# Side-chain swaps in a nanobody against a fibronectin type III domain-containing protein

The target is a fibronectin type III domain-containing protein from Flavobacteriaceae.

Target sequence: MRKLFYFMLVGLMLNCSSSNDDDNNSDNNTPIDEETCQTPQALSASVSSNLVTISWYDGNGSDLFNIEYGPLGFTLGNGTTINSSETYKDLIGLPSETTYDFYVRANCGGTETSEWAGPHSFVTD

Starting nanobody, numbered sequentially along the chain: QVQLVESGGGLVQAGGSLRLSCAASGSVPNVNWRGWYRQAPGKQRELVAAIETDGSIYYADSVKGRFTLSRDNAKNTVYLQMNSLKPEDTAVYYCNVDAYDSYWGQGTQVTVSS

Here is the predicted structure of the unmutated complex.
Amino acid sequence: MRKLFYFMLVGLMLNCSSSNDDDNNSDNNTPIDEETCQTPQALSASVSSNLVTISWYDGNGSDLFNIEYGPLGFTLGNGTTINSSETYKDLIGLPSETTYDFYVRANCGGTETSEWAGPHSFVTD
Amino acid sequence: QVQLVESGGGLVQAGGSLRLSCAASGSVPNVNWRGWYRQAPGKQRELVAAIETDGSIYYADSVKGRFTLSRDNAKNTVYLQMNSLKPEDTAVYYCNVDAYDSYWGQGTQVTVSS
């Protein structure tokens, strides 16, 4: 609906539009749809006793997410890697009173993954 | 590669007890912890109890003092002893192995009537 209105306004420009804009960071020239592998949003952590629940919003309907976490400021690639089939993951047994970062990305089918979202910091109890 | 088989669910009156079992076949390297989740209708699945490799045990606040998690390493099985059951404990209970990937059982229904 919103993209349809934009399409009407940009219709003359799209006739002259090059596919170069599509090359930069868009894999389609249609309204945003479920075929785009969107990066997770709204990263959050809930901390209660020894349980940390990290969570995110997924706009893709994905059933697989890659997660990496580590001490505050760790370099992506050097942390602890885990997966989740949900838009959350429970972590237990982390050292208390310690600051962590986590990153998450969506898997959108086949070999397609989103960019990594994060870091998002949390402090354990 | 690994399969988890739950058993022990059922219908019980409030104040009663049940014991859930989860036997694992196969092996999973680098297990972080094993335990039980539950999911009530219309709610998000929640971690109920978990045992880490070093034997440390987590319990959700809602079940502390009533539920006891234990393991038998020789049988590759974890148990959840559920005492003083309440209607609020009604849910599908899933056993879980947390490693690089999560492994799940198919779930066993626990229903606590008032």
């Amino acid at each position: 609906m919103r993209k349809l209105f934009y399409f009407m306004l940009v219709g003359l420009m799209l006739n002259c539009s090059s596919s170069n804009d599509d090359d930069n960071n868009s894999d389609n020239n249609t309204p945003i749809d479920e075929e785009t592998c969107q990066t997770p949003q709204a990263l959050s952590a809930s901390v209660s006793s020894n349980l940390v629940t990290i969570s995110w919003y997924d706009g893709n309907g994905s059933d697989l997410f890659n997660i990496e976490y580590g001490p505050l400021g760790f370099t992506l690639g050097n942390g602890t890697t885990i997966n989740s089939s949900e838009t959350y993951k429970d972590l237990i047994g982390l050292p208390s009173e310690t600051t962590y970062d986590f990153y998450v990305r969506a898997n959108c089918g086949g070999t397609e993954t989103s960019e990594w979202a994060g870091p998002h910091s949390f402090v354990t109890d | 590669q690994v399969q988890l088989v739950e058993s022990g669910g059922g219908l019980v009156q409030a104040g009663g007890s049940l014991r859930l079992s989860c036997a694992a076949s196969g092996s999973v390297p680098n297990v972080n912890w094993r335990g039980w989740y539950r999911q009530a209708p219309g709610k998000q699945r929640e971690l109920v109890a978990a045992i880490e490799t070093d034997g440390s045990i987590y319990y959700a606040d809602s079940v502390k003092g009533r539920f006891t998690l234990s393991r038998d390493n020789a049988k590759n099985t974890v148990y959840l002893q559920m005492n003083s059951l309440k209607p609020e404990d009604t849910a599908v209970y899933y056993c879980n192995v947390d490693a690089y990937d999560s492994y799940w059982g198919q779930g066993t229904q626990v229903t606590v009537s008032s």

All structures and outcomes here are model predictions, and none has been checked by experiment.

## Asp98→Tyr

Swapping Asp98→Tyr in the nanobody's CDR3 sends computed binding sharply down from the starting design, our first reference. The aspartate forms a salt bridge with target Lys89, which a bulky, neutral tyrosine cannot replace. The model finds no reliable placement for the variant, so blaming the lost charge pair is an inference. Asp98 stays.

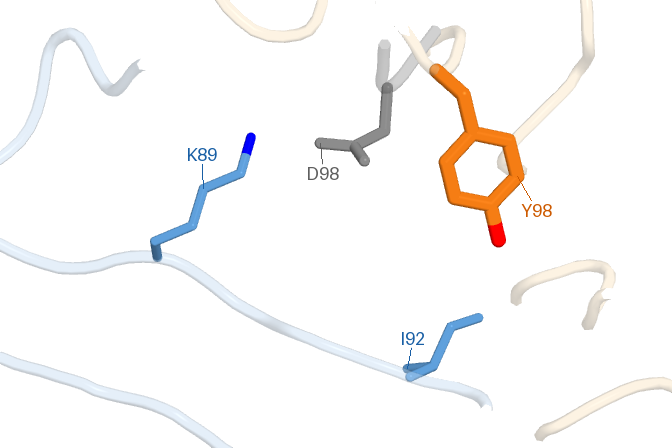
Asp98→Tyr laid onto the earlier pose by target Lys89 and Ile92, with the old side chain gray, the new one orange and target residues blue. The close-ups each come from a single predicted structure, whose polar contacts are dashed; the description keeps to bonds found in a majority of the models.

## Tyr58→Arg

With Tyr58→Arg in CDR2, computed binding holds roughly level. The tyrosine lies against target Leu51 and Ile92, both hydrophobic strand residues. The arginine instead meets Gly93 in a target loop, and the nanobody docks differently. The new arrangement may compensate for the lost contacts, but the reference keeps its tyrosine.

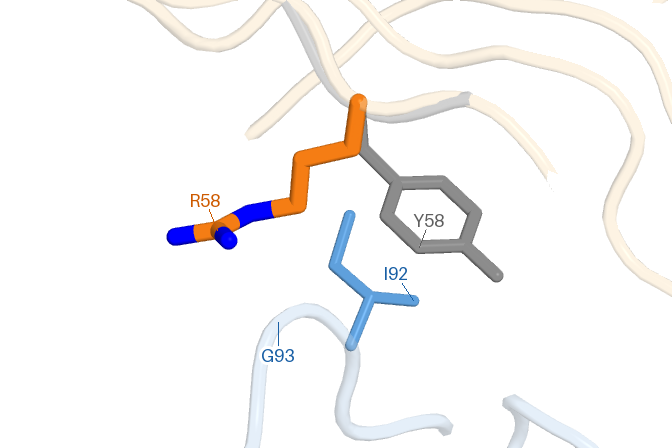
Tyr58→Arg near target Ile92 and Gly93, with the old binder laid onto the new pose.

## Tyr100→Lys

Computed binding goes up substantially with Tyr100→Lys in CDR3. The tyrosine covers target Thr81, Ile82 and Asn83, and its backbone hydrogen-bonds to that of Asn83. Lysine keeps the backbone bond while giving up the ring's packing, so the contacts alone don't explain the gain. A flexible, positive side chain may simply suit this acidic target better. This variant becomes the reference.

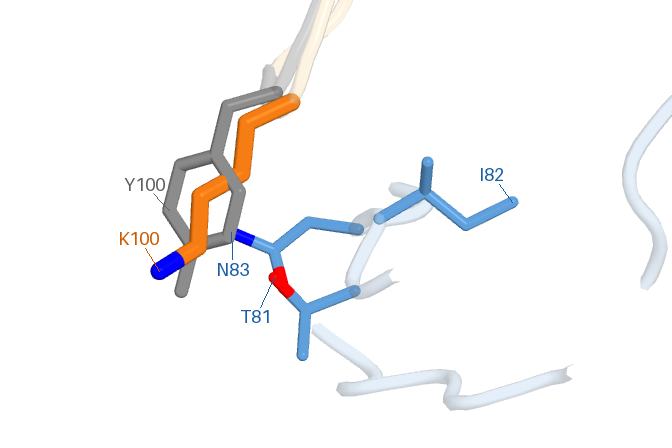
Tyr100→Lys beside target Thr81, Ile82 and Asn83.

## Tyr58→Arg alongside Lys100

On the new reference, Tyr58→Arg takes computed binding a long way down. The pose shifts again, with arginine lying against target Ile92 and Gly93 and no longer against Leu51. A swap that was neutral in the starting design is costly here, perhaps because the improved reference has more to lose from redocking. Tyr58 remains.

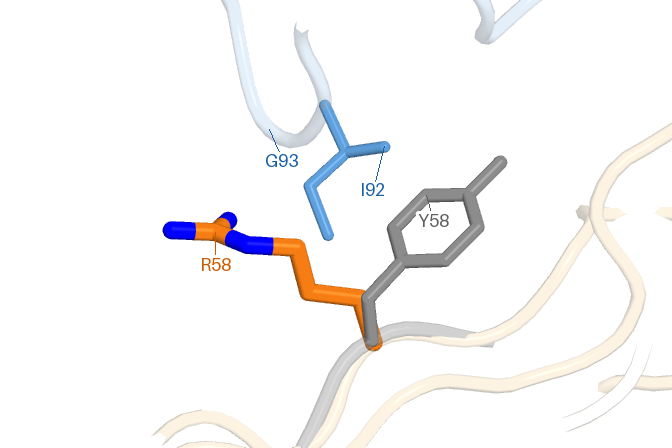
Tyr58→Arg by target Ile92 and Gly93, with the old binder laid onto the new pose.

## Asp101→Gln

Asp101→Gln, also in CDR3, brings a large drop in computed binding. The aspartate hydrogen-bonds to target Asn83, whereas glutamine only grazes it. Glutamine can form hydrogen bonds too, so its extra length or missing charge probably spoils the fit. The reference retains Asp101.

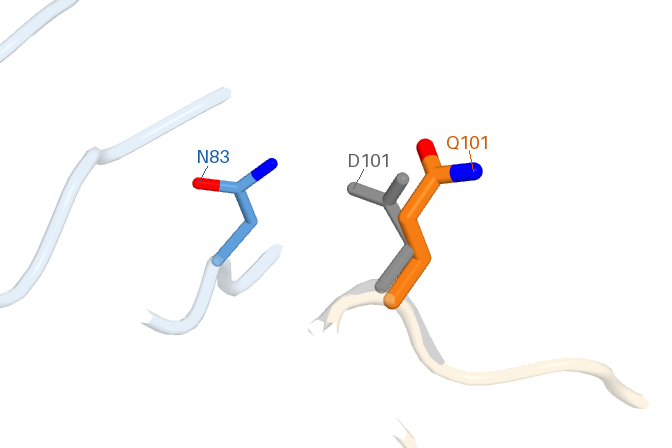
Asp101→Gln next to target Asn83.

## Trp33→Phe/Asp98→Trp

Computed binding goes far down when Trp33→Phe in CDR1 is combined with Asp98→Trp. In the reference, Trp33 rests on target Ile92 and Asp98 pairs with target Lys89. The variant has no trustworthy docking to inspect. Losing the acid would fit the Asp98→Tyr result, but the two swaps cannot be separated, and neither is kept.

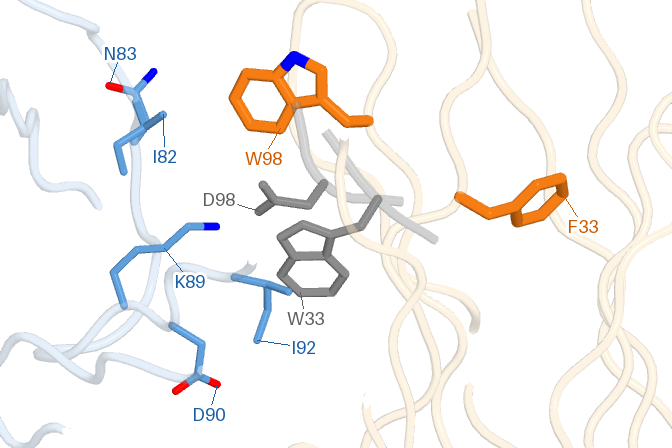
Trp33→Phe/Asp98→Trp laid onto the earlier pose, near target Lys89, Asp90 and Ile92.

## Ser102→Ala

Ser102→Ala in CDR3 leaves computed binding about where it was. Removing the hydroxyl removes a hydrogen bond to target Lys89, which alanine merely brushes. A salt bridge between the nanobody's Arg45 and target Glu86 also disappears. Neither interaction seems essential, perhaps because Asp98 is still there to partner Lys89. With nothing gained, serine stays.

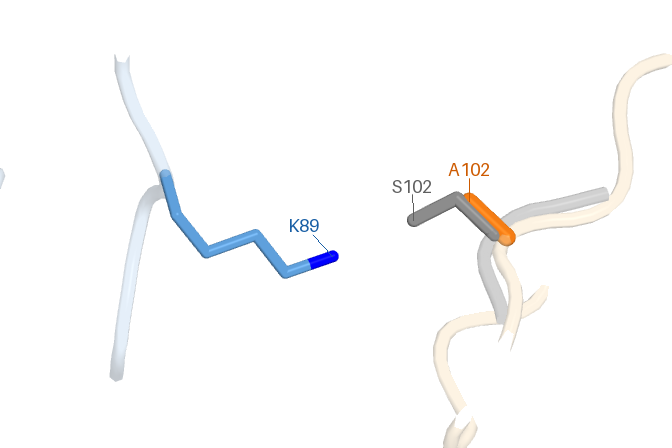
Ser102→Ala beside target Lys89.

## Glu52→Tyr

For Glu52→Tyr in CDR2, computed binding goes down. Both side chains lie against target Ile92, so the contacts offer no clear cause. An aromatic ring might seem a better neighbour for isoleucine than an acid, but it may be too large or rigid for this spot. The swap is dropped.

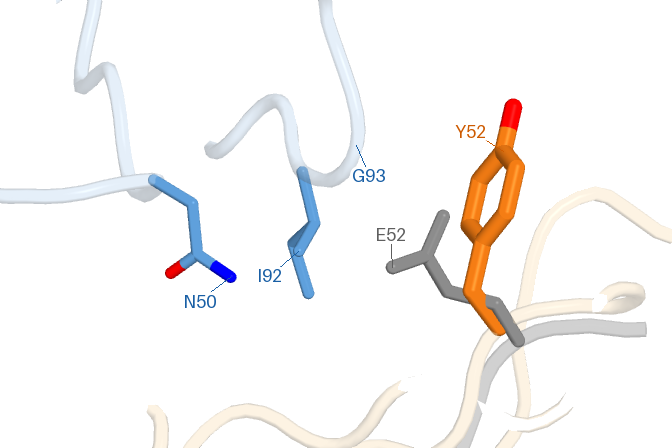
Glu52→Tyr near target Asn50, Ile92 and Gly93.

## Ala99→Pro/Ser102→Lys

The CDR3 pair Ala99→Pro/Ser102→Lys pulls computed binding down steeply. In the reference, Ala99 just reaches target Ile82 and Ser102 hydrogen-bonds to target Lys89; the variant cannot be placed with confidence. Proline could distort the loop just before Lys100's backbone bond, and the new lysine could repel Lys89. Either or both may be responsible, and the reference is unchanged.

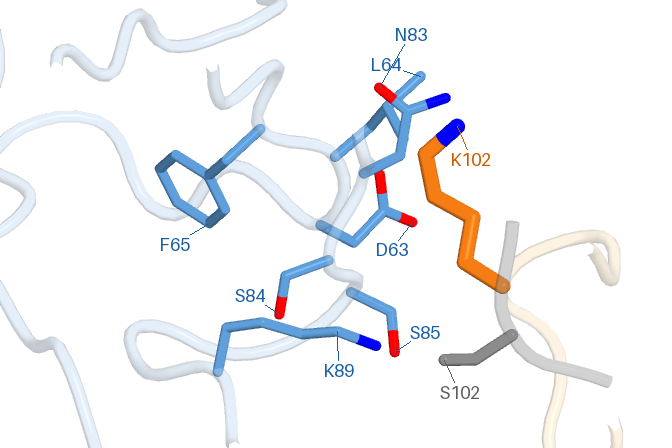
Ser102→Lys laid onto the earlier pose, among target residues including Asn83, Ser84, Ser85 and Lys89.

## Trp33→Tyr/Glu52→Leu

Computed binding goes up with Trp33→Tyr/Glu52→Leu. Both positions contact target Ile92 before and after, while the nanobody's Tyr58 comes away from Ile92 and keeps to target Leu51. A smaller aromatic and an aliphatic side chain plausibly make a snugger, more hydrophobic surround for the isoleucine. Neither swap is tested alone, so the credit belongs to the pair, and both enter the reference.

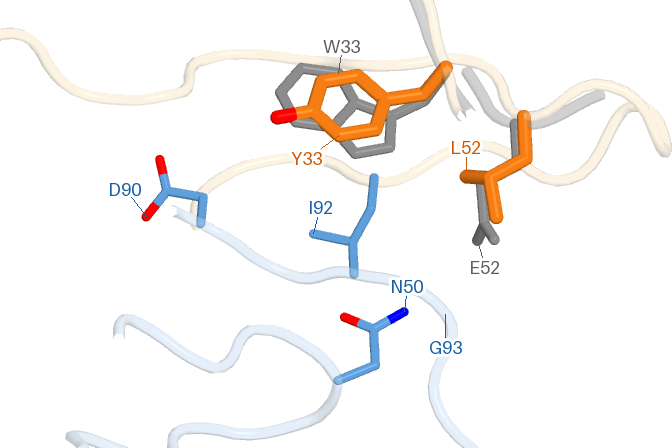
Trp33→Tyr/Glu52→Leu around target Ile92, with Asn50, Asp90 and Gly93 also drawn.

## Tyr58→Phe

Tyr58→Phe makes little difference to computed binding. Phenylalanine sits against target Leu51 just as tyrosine does, suggesting that the ring does the work and the hydroxyl is dispensable. The reference carries on with tyrosine.

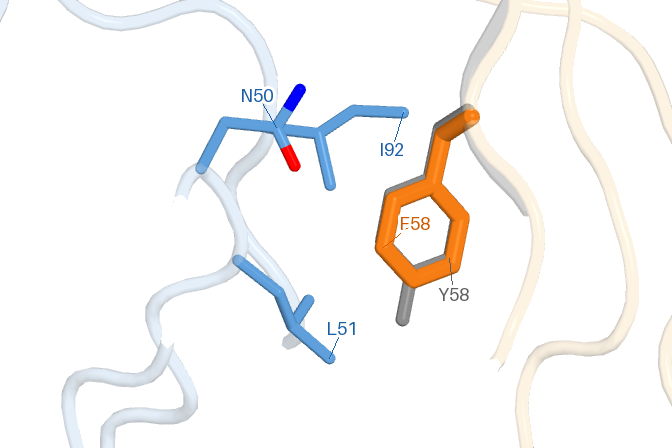
Tyr58→Phe near target Asn50, Leu51 and Ile92.

## Asn32→Gly/Tyr33→Glu

With Asn32→Gly/Tyr33→Glu in CDR1, computed binding falls a long way. Asn32 has only a glancing contact with target Ile82, while Tyr33 lies on target Ile92, and the model settles on no convincing complex once they are replaced. Glutamate would put a charge beside that isoleucine and near target Asp90, and glycine could loosen the loop. Their shares are unknown, and both are discarded.

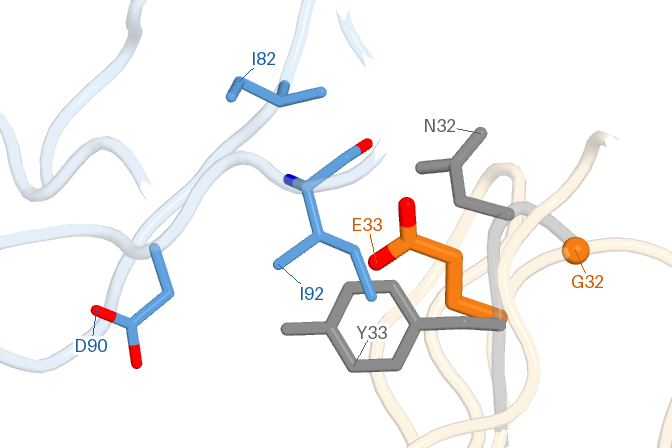
Asn32→Gly/Tyr33→Glu laid onto the earlier pose, by target Ile82, Asp90 and Ile92.

## Tyr58→Arg alongside Tyr33, Leu52 and Lys100

In this setting, Tyr58→Arg drives computed binding down heavily. The arginine leaves target Leu51 for Asn50 and Ile92. It has now missed Leu51 in each background, whereas phenylalanine keeps that contact at no evident cost. The ring against Leu51 seems to matter once the rest of the interface has improved, and Tyr58 is retained.

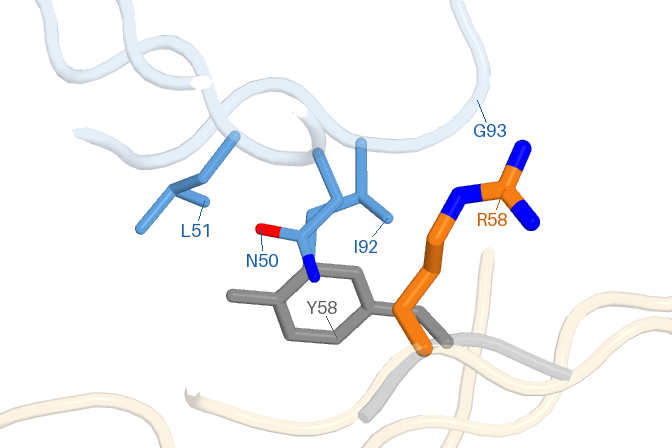
Tyr58→Arg among target Asn50, Leu51, Ile92 and Gly93.

## Tyr33→Met/Ser102→Tyr

A large fall in computed binding follows Tyr33→Met/Ser102→Tyr. Methionine still touches target Ile92. Tyr102 trades serine's hydrogen bond to target Lys89 for packing against Ser84 and Lys89 and a hydrogen bond to the Asp90 backbone. Elsewhere, the nanobody's Tyr58 picks up target Ile92 and its Lys100 picks up target Asn83.

Meanwhile, framework Gln44 loses its contact with target Tyr88, and framework Arg45 loses its hydrogen bond to the Tyr88 backbone. The new contacts may come at the framework's expense, though this variant cannot show which swap does the damage. Neither is carried forward.

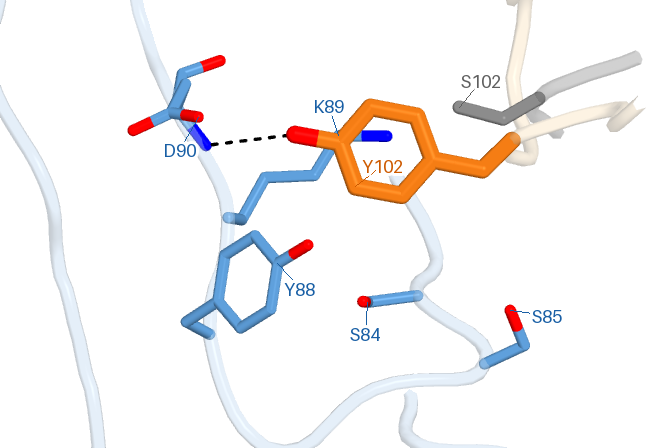
Ser102→Tyr beside target Ser84, Ser85, Tyr88, Lys89 and Asp90.

## Tyr33→Met

On its own, Tyr33→Met also sends computed binding far down. Methionine keeps the contact with target Ile92, and the nanobody's Tyr58 regains it, so no lost contact accounts for the result. A flexible chain probably fits less well than the flat ring. This swap could explain the previous drop by itself, leaving the effect of Ser102→Tyr unresolved. Tyr33 stays.

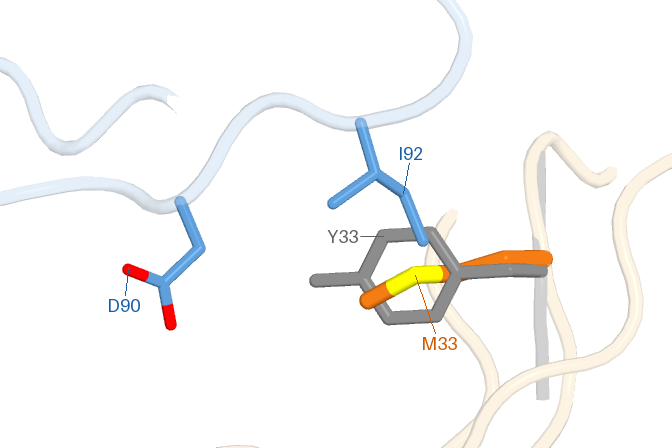
Tyr33→Met near target Asp90 and Ile92.

## Ala50→Ile/Asp101→Ser

Computed binding drops markedly with Ala50→Ile/Asp101→Ser. In the reference, Ala50 in CDR2 sits at the fringe of target Ile92, and Asp101 hydrogen-bonds to target Asn83. The variant's placement is too uncertain to read. Isoleucine might crowd the residues around Ile92, and serine might fall short of Asn83, but neither idea is tested separately. The reference stands.

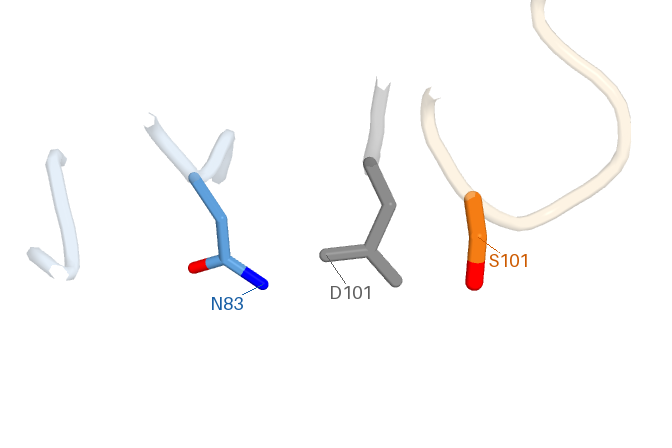
Asp101→Ser laid onto the earlier pose beside target Asn83.

## Asp98→Trp/Asp101→Leu

Asp98→Trp/Asp101→Leu lowers computed binding greatly. The two CDR3 acids that engage target Lys89 and Asn83 give way to hydrophobic side chains that can reproduce neither interaction, and no dependable pose emerges. This agrees with the losses from single swaps at each position, so both aspartates remain.

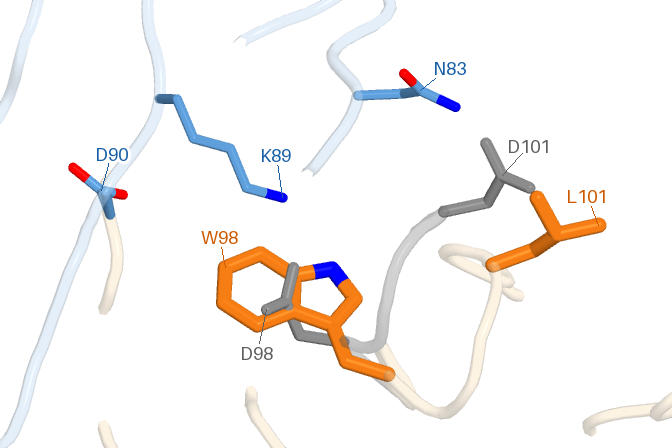
Asp98→Trp/Asp101→Leu laid onto the earlier pose, near target Asn83, Lys89 and Asp90.

## Tyr58→Trp/Ala99→Glu

Under Tyr58→Trp/Ala99→Glu, computed binding goes down by a wide margin. The reference has Tyr58 against target Leu51 and Ala99 lightly touching target Ile82, but the model cannot dock the variant convincingly. Tryptophan may be too large, or glutamate unwelcome beside the isoleucine. The cause remains open, and neither swap is adopted.

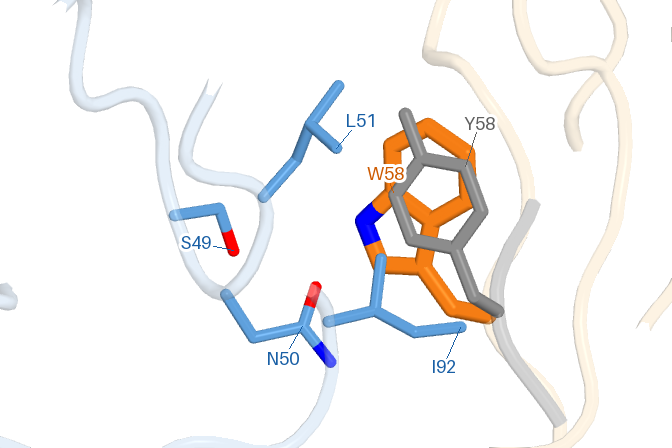
Tyr58→Trp laid onto the earlier pose, by target Ser49, Asn50, Leu51 and Ile92.

## What this target wants from a binder

The best design carries Trp33→Tyr/Glu52→Leu/Tyr100→Lys. Its computed binding is far above that of the starting nanobody, and its interface is predicted with confidence.

Final sequence: QVQLVESGGGLVQAGGSLRLSCAASGSVPNVNYRGWYRQAPGKQRELVAAILTDGSIYYADSVKGRFTLSRDNAKNTVYLQMNSLKPEDTAVYYCNVDAKDSYWGQGTQVTVSS

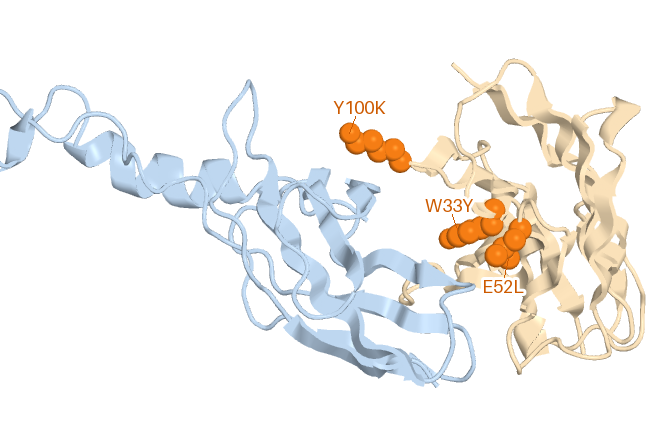
The whole final complex, with the target pale blue, the binder pale orange and the side chains that differ from the start as orange spheres.

The predictions favor a close hydrophobic fit around target Ile92, supplied by the nanobody's Tyr33, Leu52 and framework Leu47. Greasiness alone is not enough, since methionine at 33 and tyrosine at 52 both lower computed binding. Against target Leu51, they favor tyrosine or phenylalanine at binder position 58.

In CDR3, they favor aspartate at 98 for the salt bridge to target Lys89, and aspartate at 101 for the hydrogen bond to target Asn83. Lysine is preferred to tyrosine at 100, where it keeps the backbone bond to Asn83 and, in the final model, rests against target Thr81. Position 102 accepts alanine about as well as serine.

The framework contributes too: Tyr37 hydrogen-bonds to target Asp90, while Gln44 and Arg45 engage target Tyr88. These positions were never swapped, so their importance is untested.

The clearest things to avoid, on these predictions, are replacing either CDR3 aspartate, putting methionine at 33, and putting arginine at 58 in the improved designs. Swaps at binder positions 32, 50 and 99 fared poorly only in pairs, so they warrant caution but no firm rule.